Fitting a minibinder to Mediator subunit 31

How does a small protein grip a surface that is both oily and charged? Our target, Mediator of RNA polymerase II transcription subunit 31 from Dothideomycetes, offers a mostly helical site where leucines and aromatic rings lie among acidic and basic side chains. A binder has to cover the first kind without stranding the second away from water.

The target sequence is: MADNSSNQQSEPEVPVTQKPEPKYGSKDPSQGSTRFELELEFVQCLGNGWYLNHLAGQKLLEKPDFVRYIDYLQYWKQPEYACYLSYPGPSLKALELLQQEKFRQDILKPDVLESFVTQMANAGKE

We start from this 64-residue binder: MNFDYLMERLEEKVKKSKNPFAKEIFSILKEMEKKGSSGSFGKRFKAALFAFLLYLLEEEERRQ

Predicted starting complex, target first:
């Protein structure tokens, strides 16, 4: 069987009708990449349960603006962005789960959070 | 990444912002700075919150 390397590093391309422009504030080219670097850090933190737990503790997951931000961040699923993620499996799965209201409500429960942490730690391995 | 610079640069925008959620995020960042969260965990979490704050402020500017 020839599918041992293949949990599909190349996701199917999905046209993004609302592709945001990741630029703001600065005319300096090095500072222009500051937003990209910060967003990369945010997306990578989502796959880490301890960072997600801190977001939940601040009651940020229930805010409508947070839900819009998660929707905006779905562009990281595109191959040209996903290639920058150190652990694309956990990060992208977290982005998907956070779109669900039930998940955002349930992750505040300690046993759900503990299960998520374990699941993400395993998902990034073979 | 220079968080002191980001804090100073964003403070004026947050002060003028009409979005109470942006003010709430900035308040969290100020509390983290007062507690002296200096580990790698604290740095990464601050960066994540700055990313969110910048998004909120840019969206507000686009509406004007």
């Amino acid at each position: 069987m020839a599918d041992n390397s293949s949990n599909q590093q190349s996701e199917p391309e999905v046209p993004v009708t609302q592709k945001p422009e990741p630029k703001y504030g600065s005319k300096d080219p090095s500072q222009g990449s500051t937003r990209f670097e910060l967003e990369l850090e945010f997306v990578q933190c989502l796959g880490n349960g301890w960072y997600l737990n801190h977001l939940a503790g601040q009651k940020l997951l229930e805010k409508p603006d947070f839900v819009r931000y998660i929707d905006y961040l779905q562009y990281w699923k595109q191959p040209e962005y996903a290639c920058y993620l150190s652990y694309p499996g956990p990060s992208l799965k977290a982005l998907e789960l956070l779109q669900q209201e039930k998940f955002r409500q349930d992750i505040l429960k300690p046993d759900v959070l503990e299960s998520f942490v374990t699941q993400m730690a395993n998902a990034g391995k073979e | 990444m220079n968080f002191d610079y980001l804090m100073e640069r964003l403070e004026e925008k947050v002060k003028k912002s009409k979005n109470p959620f942006a003010k709430e995020i900035f308040s969290i960042l100020k509390e983290m700075e007062k507690k002296g969260s200096s580990g790698s965990f604290g740095k990464r979490f601050k960066a994540a919150l700055f990313a969110f704050l910048l998004y909120l402020l840019e969206e507000e500017e686009r509406r004007q």

Nothing here is measured: all structures and binding effects are computational predictions. The binder meets the target mainly through its third helix, where the changes lie unless I place them elsewhere. Every trial modifies the current lead, initially the starting design, and is compared with it.

Trial 1. We begin with Arg44→Lys and Tyr55→Glu. The arginine touches target Tyr51 and forms a salt bridge with Glu41, while the tyrosine rests against target Tyr69 and Tyr72. Predicted affinity falls sharply, and we keep the starting design. The binder cannot be placed reliably, so we have no new contacts to read. A carboxylate on an aromatic patch may be costly, but neither change is tested alone.

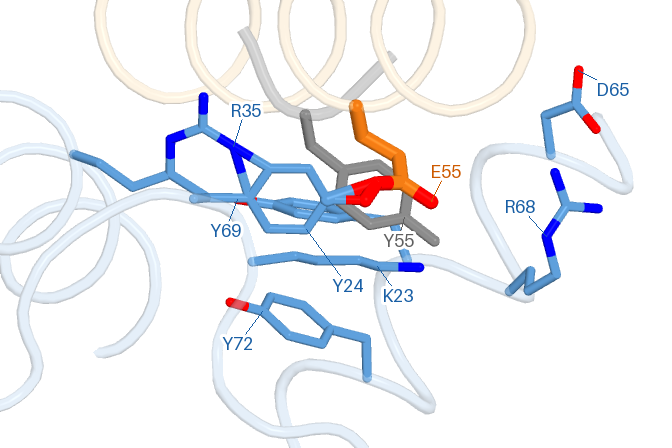
Tyr55→Glu is shown near target Arg68, Tyr69 and Tyr72, with the old side chain gray, the new one orange and target residues blue, as in all close-ups. The close-ups each come from a single predicted structure, whose polar contacts are dashed; some don't hold up in repeat predictions, and the text doesn't count them.

Trial 2. Next come Phe41→Met, facing target Trp50, Tyr51 and His54, and Ala47→Ile, beside target Glu41. Predicted affinity rises, and this becomes the current lead. Methionine keeps the ring's partners, isoleucine adds target Phe42, and binder Arg44 gains a backbone hydrogen bond to target Tyr51. A closer fit along this helix may outweigh the polar contacts lost to target Lys63 and Asp65.

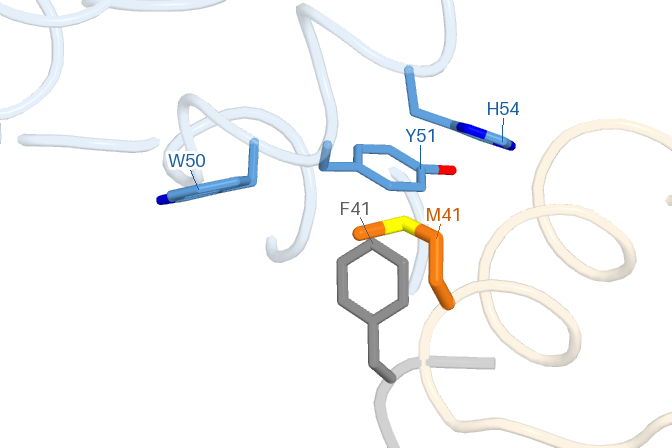
Phe41→Met is shown with target Trp50, Tyr51 and His54.

Trial 3. We combine Arg9→Ser, Phe45→Met, Ala51→Ser and Tyr55→Phe. Arg9, in the first helix, has no lasting partner. Phe45 touches target His54, Leu55 and Gln58, Ala51 touches Leu38, and Tyr55 touches Tyr69 and Tyr72. Predicted affinity holds about level, so the lead stays. Ser51 hydrogen-bonds to target Tyr69 and Phe55 reaches Arg68, but Met45 loses Gln58. Gains and losses may cancel.

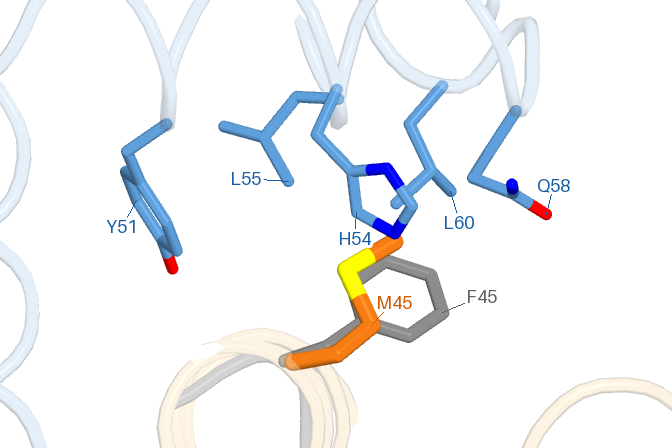
Phe45→Met is shown with target His54, Leu55 and Gln58.

Trial 4. Now we take Ala51→Ser alone, at the contact with target Leu38. Predicted affinity rises, and we carry the serine forward. It keeps Leu38 and hydrogen-bonds to target Tyr69. The gain belongs to this change, probably because a small hydroxyl supplies a polar partner without crowding the interface.

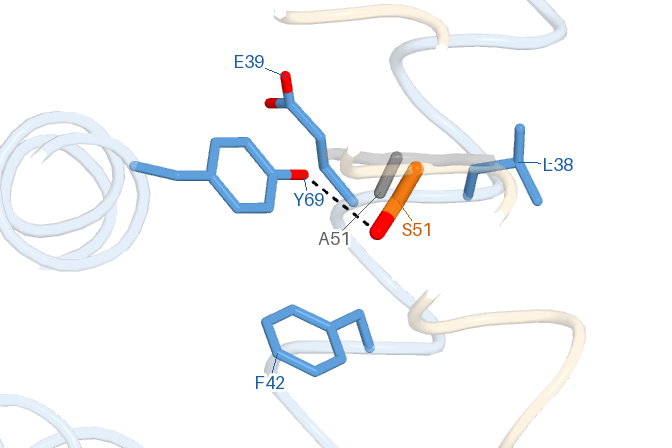
Ala51→Ser is shown with target Leu38 and Tyr69.

Trial 5. Leu49→Met alters a side chain that leans on target Leu60. Here predicted affinity falls, and leucine stays. Methionine reaches the same partner, so the contacts do not explain the loss.

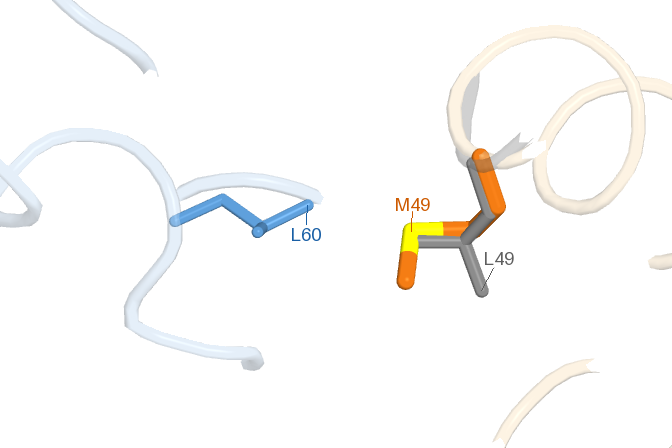
Leu49→Met is shown with target Leu60.

Trial 6. We pair Arg9→Gln, in the first helix, with Asn19→Ile, in the following loop. The arginine now touches target Gln31, while the asparagine has no steady partner. Predicted affinity is essentially unchanged, and neither change is kept. Both new residues lack lasting target contacts, suggesting that these positions contribute little.

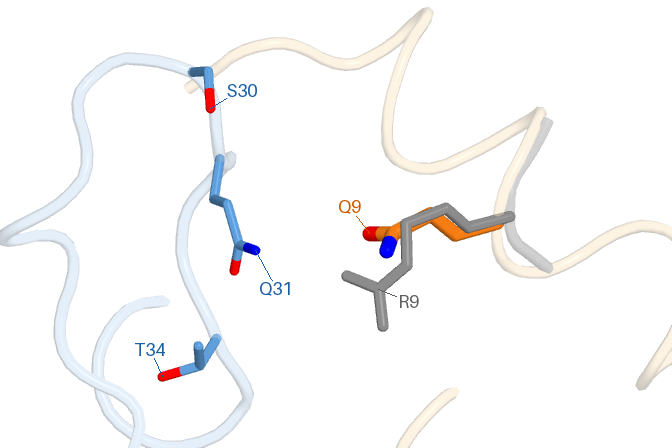
Arg9→Gln is shown with target Ser30, Gln31 and Thr34.

Trial 7. Consider Ile47→Met and Leu54→Met. The isoleucine lies against target Glu41 and Phe42, the leucine against Arg35. We see a steep fall in predicted affinity and keep the lead. Met47 trades Phe42 for Leu38, Met54 adds Thr34, and binder Ser51 loses its backbone hydrogen bond to target Tyr69. The flexible chains may seat the helix less well.

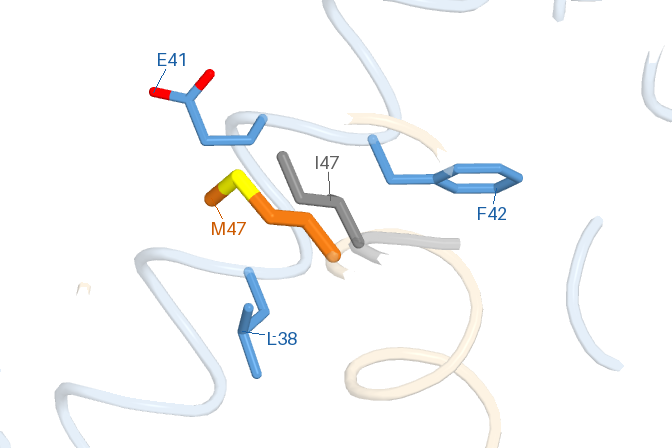
Ile47→Met is shown with target Leu38, Glu41 and Phe42.

Trial 8. Met41→Leu changes the contact with target Trp50, Tyr51 and His54, and Leu49→Ala the contact with Leu60. Predicted affinity falls a long way, and both are discarded. Neither replacement stays in touch with the target. The shorter side chains probably leave both patches uncovered.

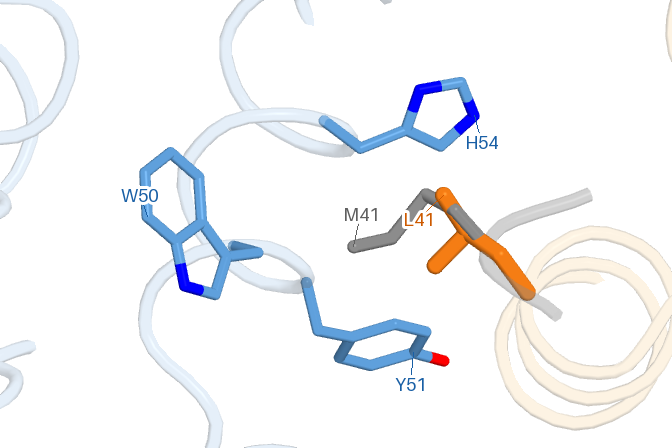
Met41→Leu is shown with target Trp50, Tyr51 and His54.

Trial 9. Leu54→Tyr puts a ring where leucine meets target Arg35. Predicted affinity hardly moves, so leucine remains. Tyrosine also reaches target Thr34 and Leu38, a reminder that wider contact need not bring a computed gain.

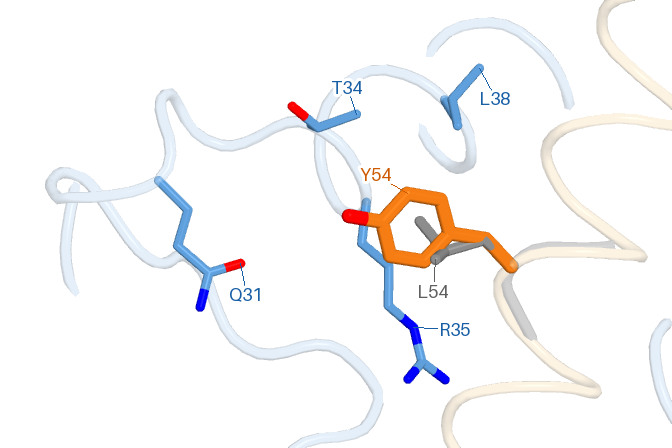
Leu54→Tyr is shown with target Thr34, Arg35 and Leu38.

Trial 10. We try Ile28→Arg, Arg44→Lys, Leu54→Tyr and Tyr55→Phe. Ile28, in the second helix, now lacks a steady partner. Arg44 touches target Cys45 and Tyr51, Leu54 touches Arg35, and Tyr55 touches Tyr69 and Tyr72. Together they raise predicted affinity, and all enter the current lead. Arg28 hydrogen-bonds to target Gln58, Lys44 preserves the old contacts, Tyr54 adds Thr34 and Leu38, and Phe55 adds Arg68. We cannot apportion the credit, but tolerance of lysine here points toward Glu55 as the trouble in trial 1.

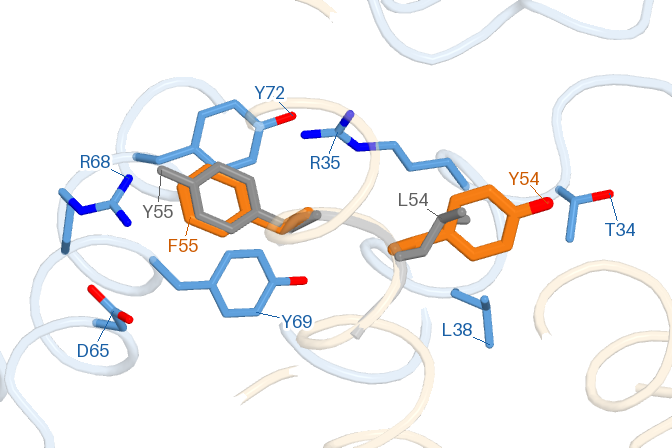
Tyr55→Phe and Leu54→Tyr are shown with target Thr34, Arg35, Leu38, Arg68, Tyr69 and Tyr72.

Trial 11. Phe55→Leu replaces the ring that meets target Arg68, Tyr69 and Tyr72. The fall in predicted affinity is large, and phenylalanine stays. Leucine retains only Tyr69. Being hydrophobic is apparently not enough, and this patch seems to need a ring's breadth.

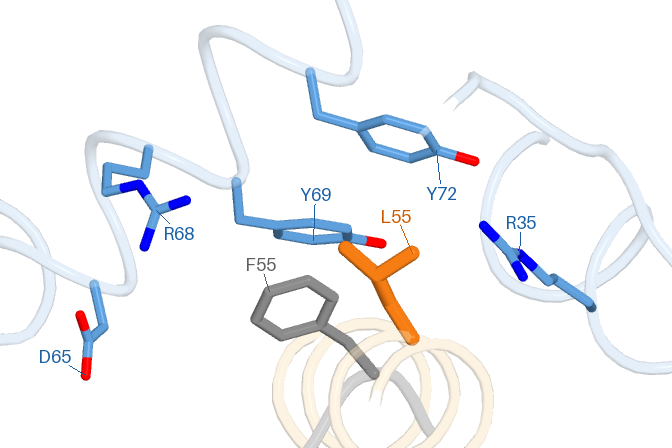
Phe55→Leu is shown with target Arg68, Tyr69 and Tyr72.

Trial 12. The changes are Leu6→Met, Met41→Tyr, Lys44→Ala and Glu58→Ile. Leu6, in the first helix, touches target Leu38. Met41 meets target Trp50, Tyr51 and His54, Lys44 meets Cys45 and Tyr51, and Glu58 pairs with Arg35. Predicted affinity falls, leaving the lead in place. Met6 adds target Thr34, but Tyr41 loses His54, Ala44 loses Cys45, and Ile58 cannot form the salt bridge. Any of these losses could contribute.

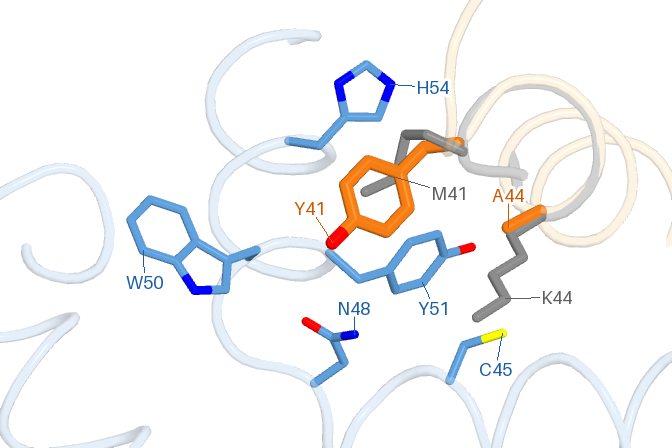
Met41→Tyr and Lys44→Ala are shown with target Cys45, Trp50, Tyr51 and His54.

Trial 13. Now take Ala48→Leu, against target Phe42, and Leu49→Asn, where leucine just grazes target Leu60. Predicted affinity falls heavily, and we keep neither. Leu48 adds Leu60 while Asn49 disengages, and binder Met41 and Arg28 lose contacts farther away. Extra bulk at 48 may displace the helix, though the polar asparagine could also be responsible.

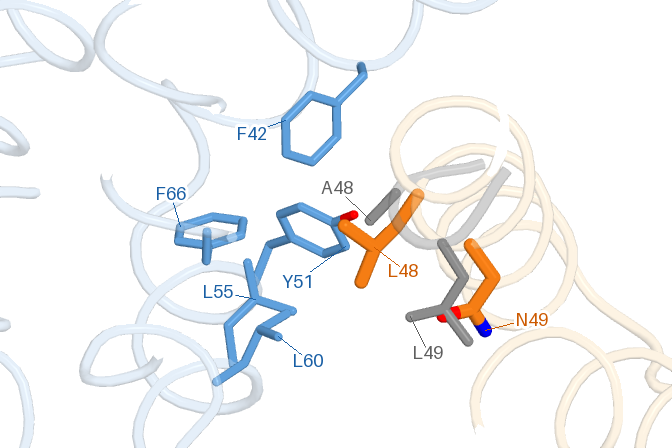
Ala48→Leu and Leu49→Asn are shown with target Phe42 and Leu60.

Trial 14. Phe21→Asn and Arg28→Gln, in the second helix, join Ile47→Arg. The old residues contact, respectively, target Asp65, Gln58, and Glu41 with Phe42. The result is a fall in predicted affinity, so the lead stands. Asn21 hydrogen-bonds to Asp65 and Arg47 forms a salt bridge with Glu41, but Phe42 is released and Gln28 only brushes Gln58. The new polar pairs, which compete with water, may not repay those losses.

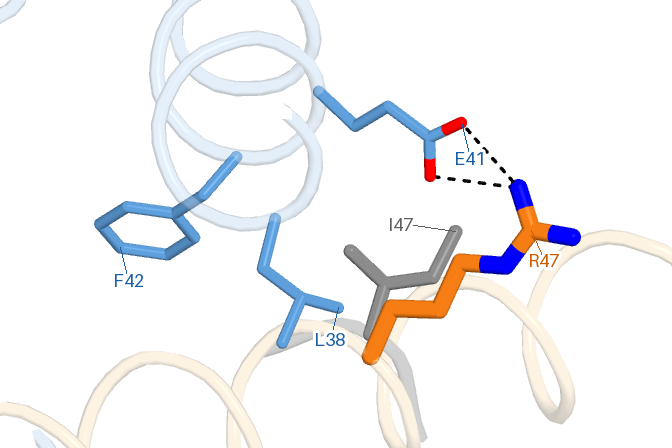
Ile47→Arg is shown with target Leu38, Glu41 and Phe42.

Trial 15. Phe55→Met returns us to target Arg68, Tyr69 and Tyr72. Predicted affinity falls, and the ring is retained. Methionine keeps Tyr69 and reaches Arg35 but abandons Arg68 and Tyr72, while binder Leu56 loses target Asp65. Like leucine, it seems unable to cover this patch.

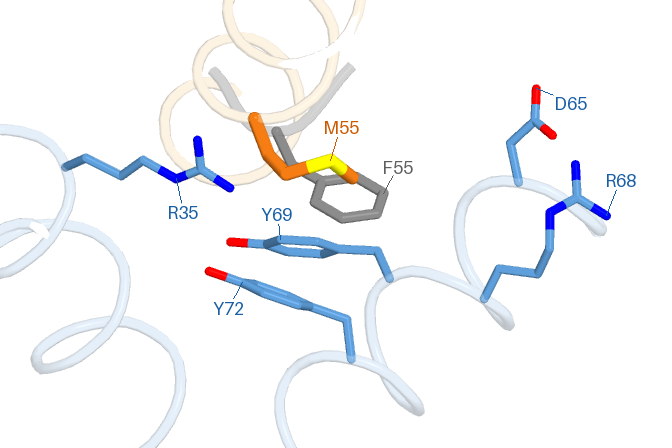
Phe55→Met is shown with target Arg35, Arg68, Tyr69 and Tyr72.

Trial 16. We combine Met1→Phe, at the terminus touching target Glu37 and Leu38, with Phe45→Ser, facing target His54, Leu55, Gln58 and Leu60. Predicted affinity falls steeply, and both are dropped. Phe1 adds target Glu41, but Ser45 offers only a hydrogen bond to His54, and binder Arg28 loses its bond to Gln58. Removing the ring's broad nonpolar contact is the likelier cause.

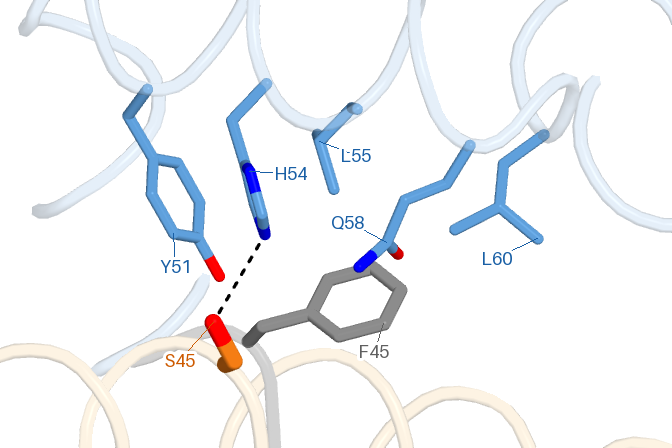
Phe45→Ser is shown with target His54, Leu55, Gln58 and Leu60.

Trial 17. Here we make Lys15→Arg, Phe21→Ile and Glu58→Asp. Lys15, in the first helix, has no steady target contact, Phe21 touches target Asp65, and Glu58 pairs with target Arg35. Predicted affinity rises, and all three join the current lead. Asp58 keeps the salt bridge, Arg15 remains unengaged, and Ile21 only skims Asp65. Binder Glu24 regains a salt bridge with target Lys63, and binder Phe52 reaches Leu60. That resettling may explain the gain, though no change is isolated.

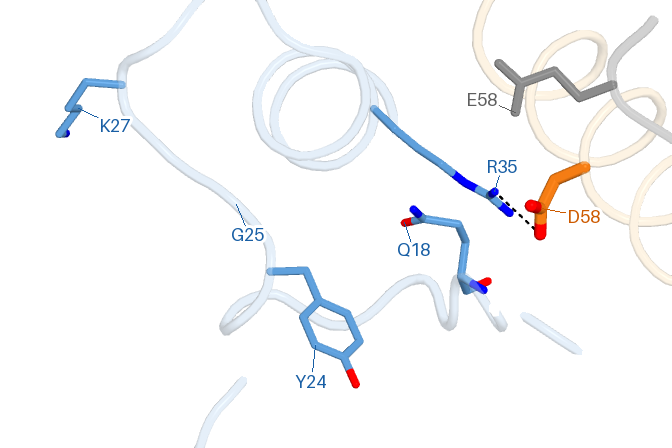
Glu58→Asp is shown with target Tyr24, Lys27 and Arg35.

Trial 18. We test Met41→Phe, Lys44→Arg, Phe52→Leu and Phe55→Trp. Met41 touches target Trp50, Tyr51 and His54, and Lys44 touches Cys45 and Tyr51. Phe52 spans target Leu60, Asp65, Phe66 and Tyr69, and Phe55 meets Arg68, Tyr69 and Tyr72. Predicted affinity falls, and the lead is unchanged. Arg44 and Trp55 preserve their contacts, but Phe41 keeps only His54 and Leu52 only Tyr69. Binder Glu59 also loses its salt bridge to target Arg68. Thinner coverage at 41 and 52 is a plausible reason.

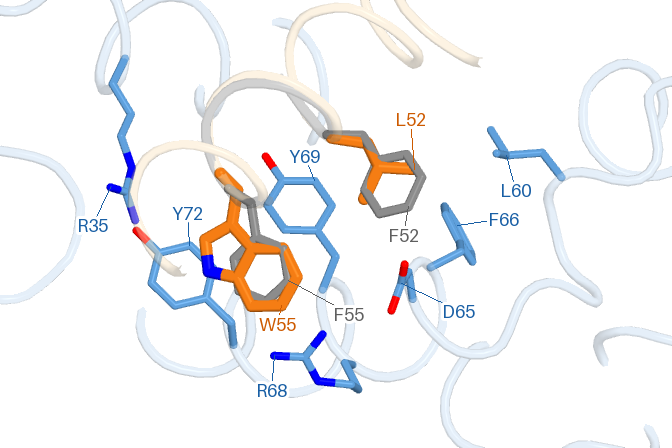
Phe55→Trp and Phe52→Leu are shown with target Leu60, Asp65, Phe66, Arg68, Tyr69 and Tyr72.

The best design is the one from trial 17, which also carries the changes of trials 2, 4 and 10. Its interface is modelled with confidence, and its predicted affinity is far above that of the start.

Its sequence is: MNFDYLMERLEEKVRKSKNPIAKEIFSRLKEMEKKGSSGSMGKKFKIALFSFLYFLLDEEERRQ

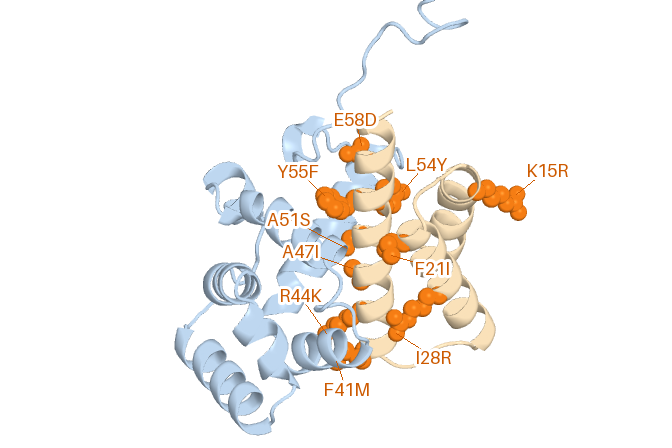
The whole final complex has the target in pale blue, the binder in pale orange, and side chains that differ from the start as orange spheres.

So what does this target want? The predictions favor a helix that lays binder Phe45 against target His54 and Leu55, Phe52 against Phe66 and Tyr69, and Phe55 across Arg68, Tyr69 and Tyr72. Around those rings they favor binder Met41 for target Trp50, Tyr51 and His54, Ile47 and a small Ala48 for Phe42, Leu49 for Leu60, and Ser51 to hydrogen-bond with Tyr69. Single changes support the choices at 49, 51 and 55, while the others rest on combinations.

Toward the edges, the favored design offers an acid at binder position 58 to target Arg35, Glu24 to Lys63, and Arg28 to Gln58. The predictions argue against replacing the ring at 55 with an aliphatic chain and, less directly, against an acid there, smaller residues at 45, 49 or 52, extra bulk at 48, and trading nonpolar coverage for a new polar contact.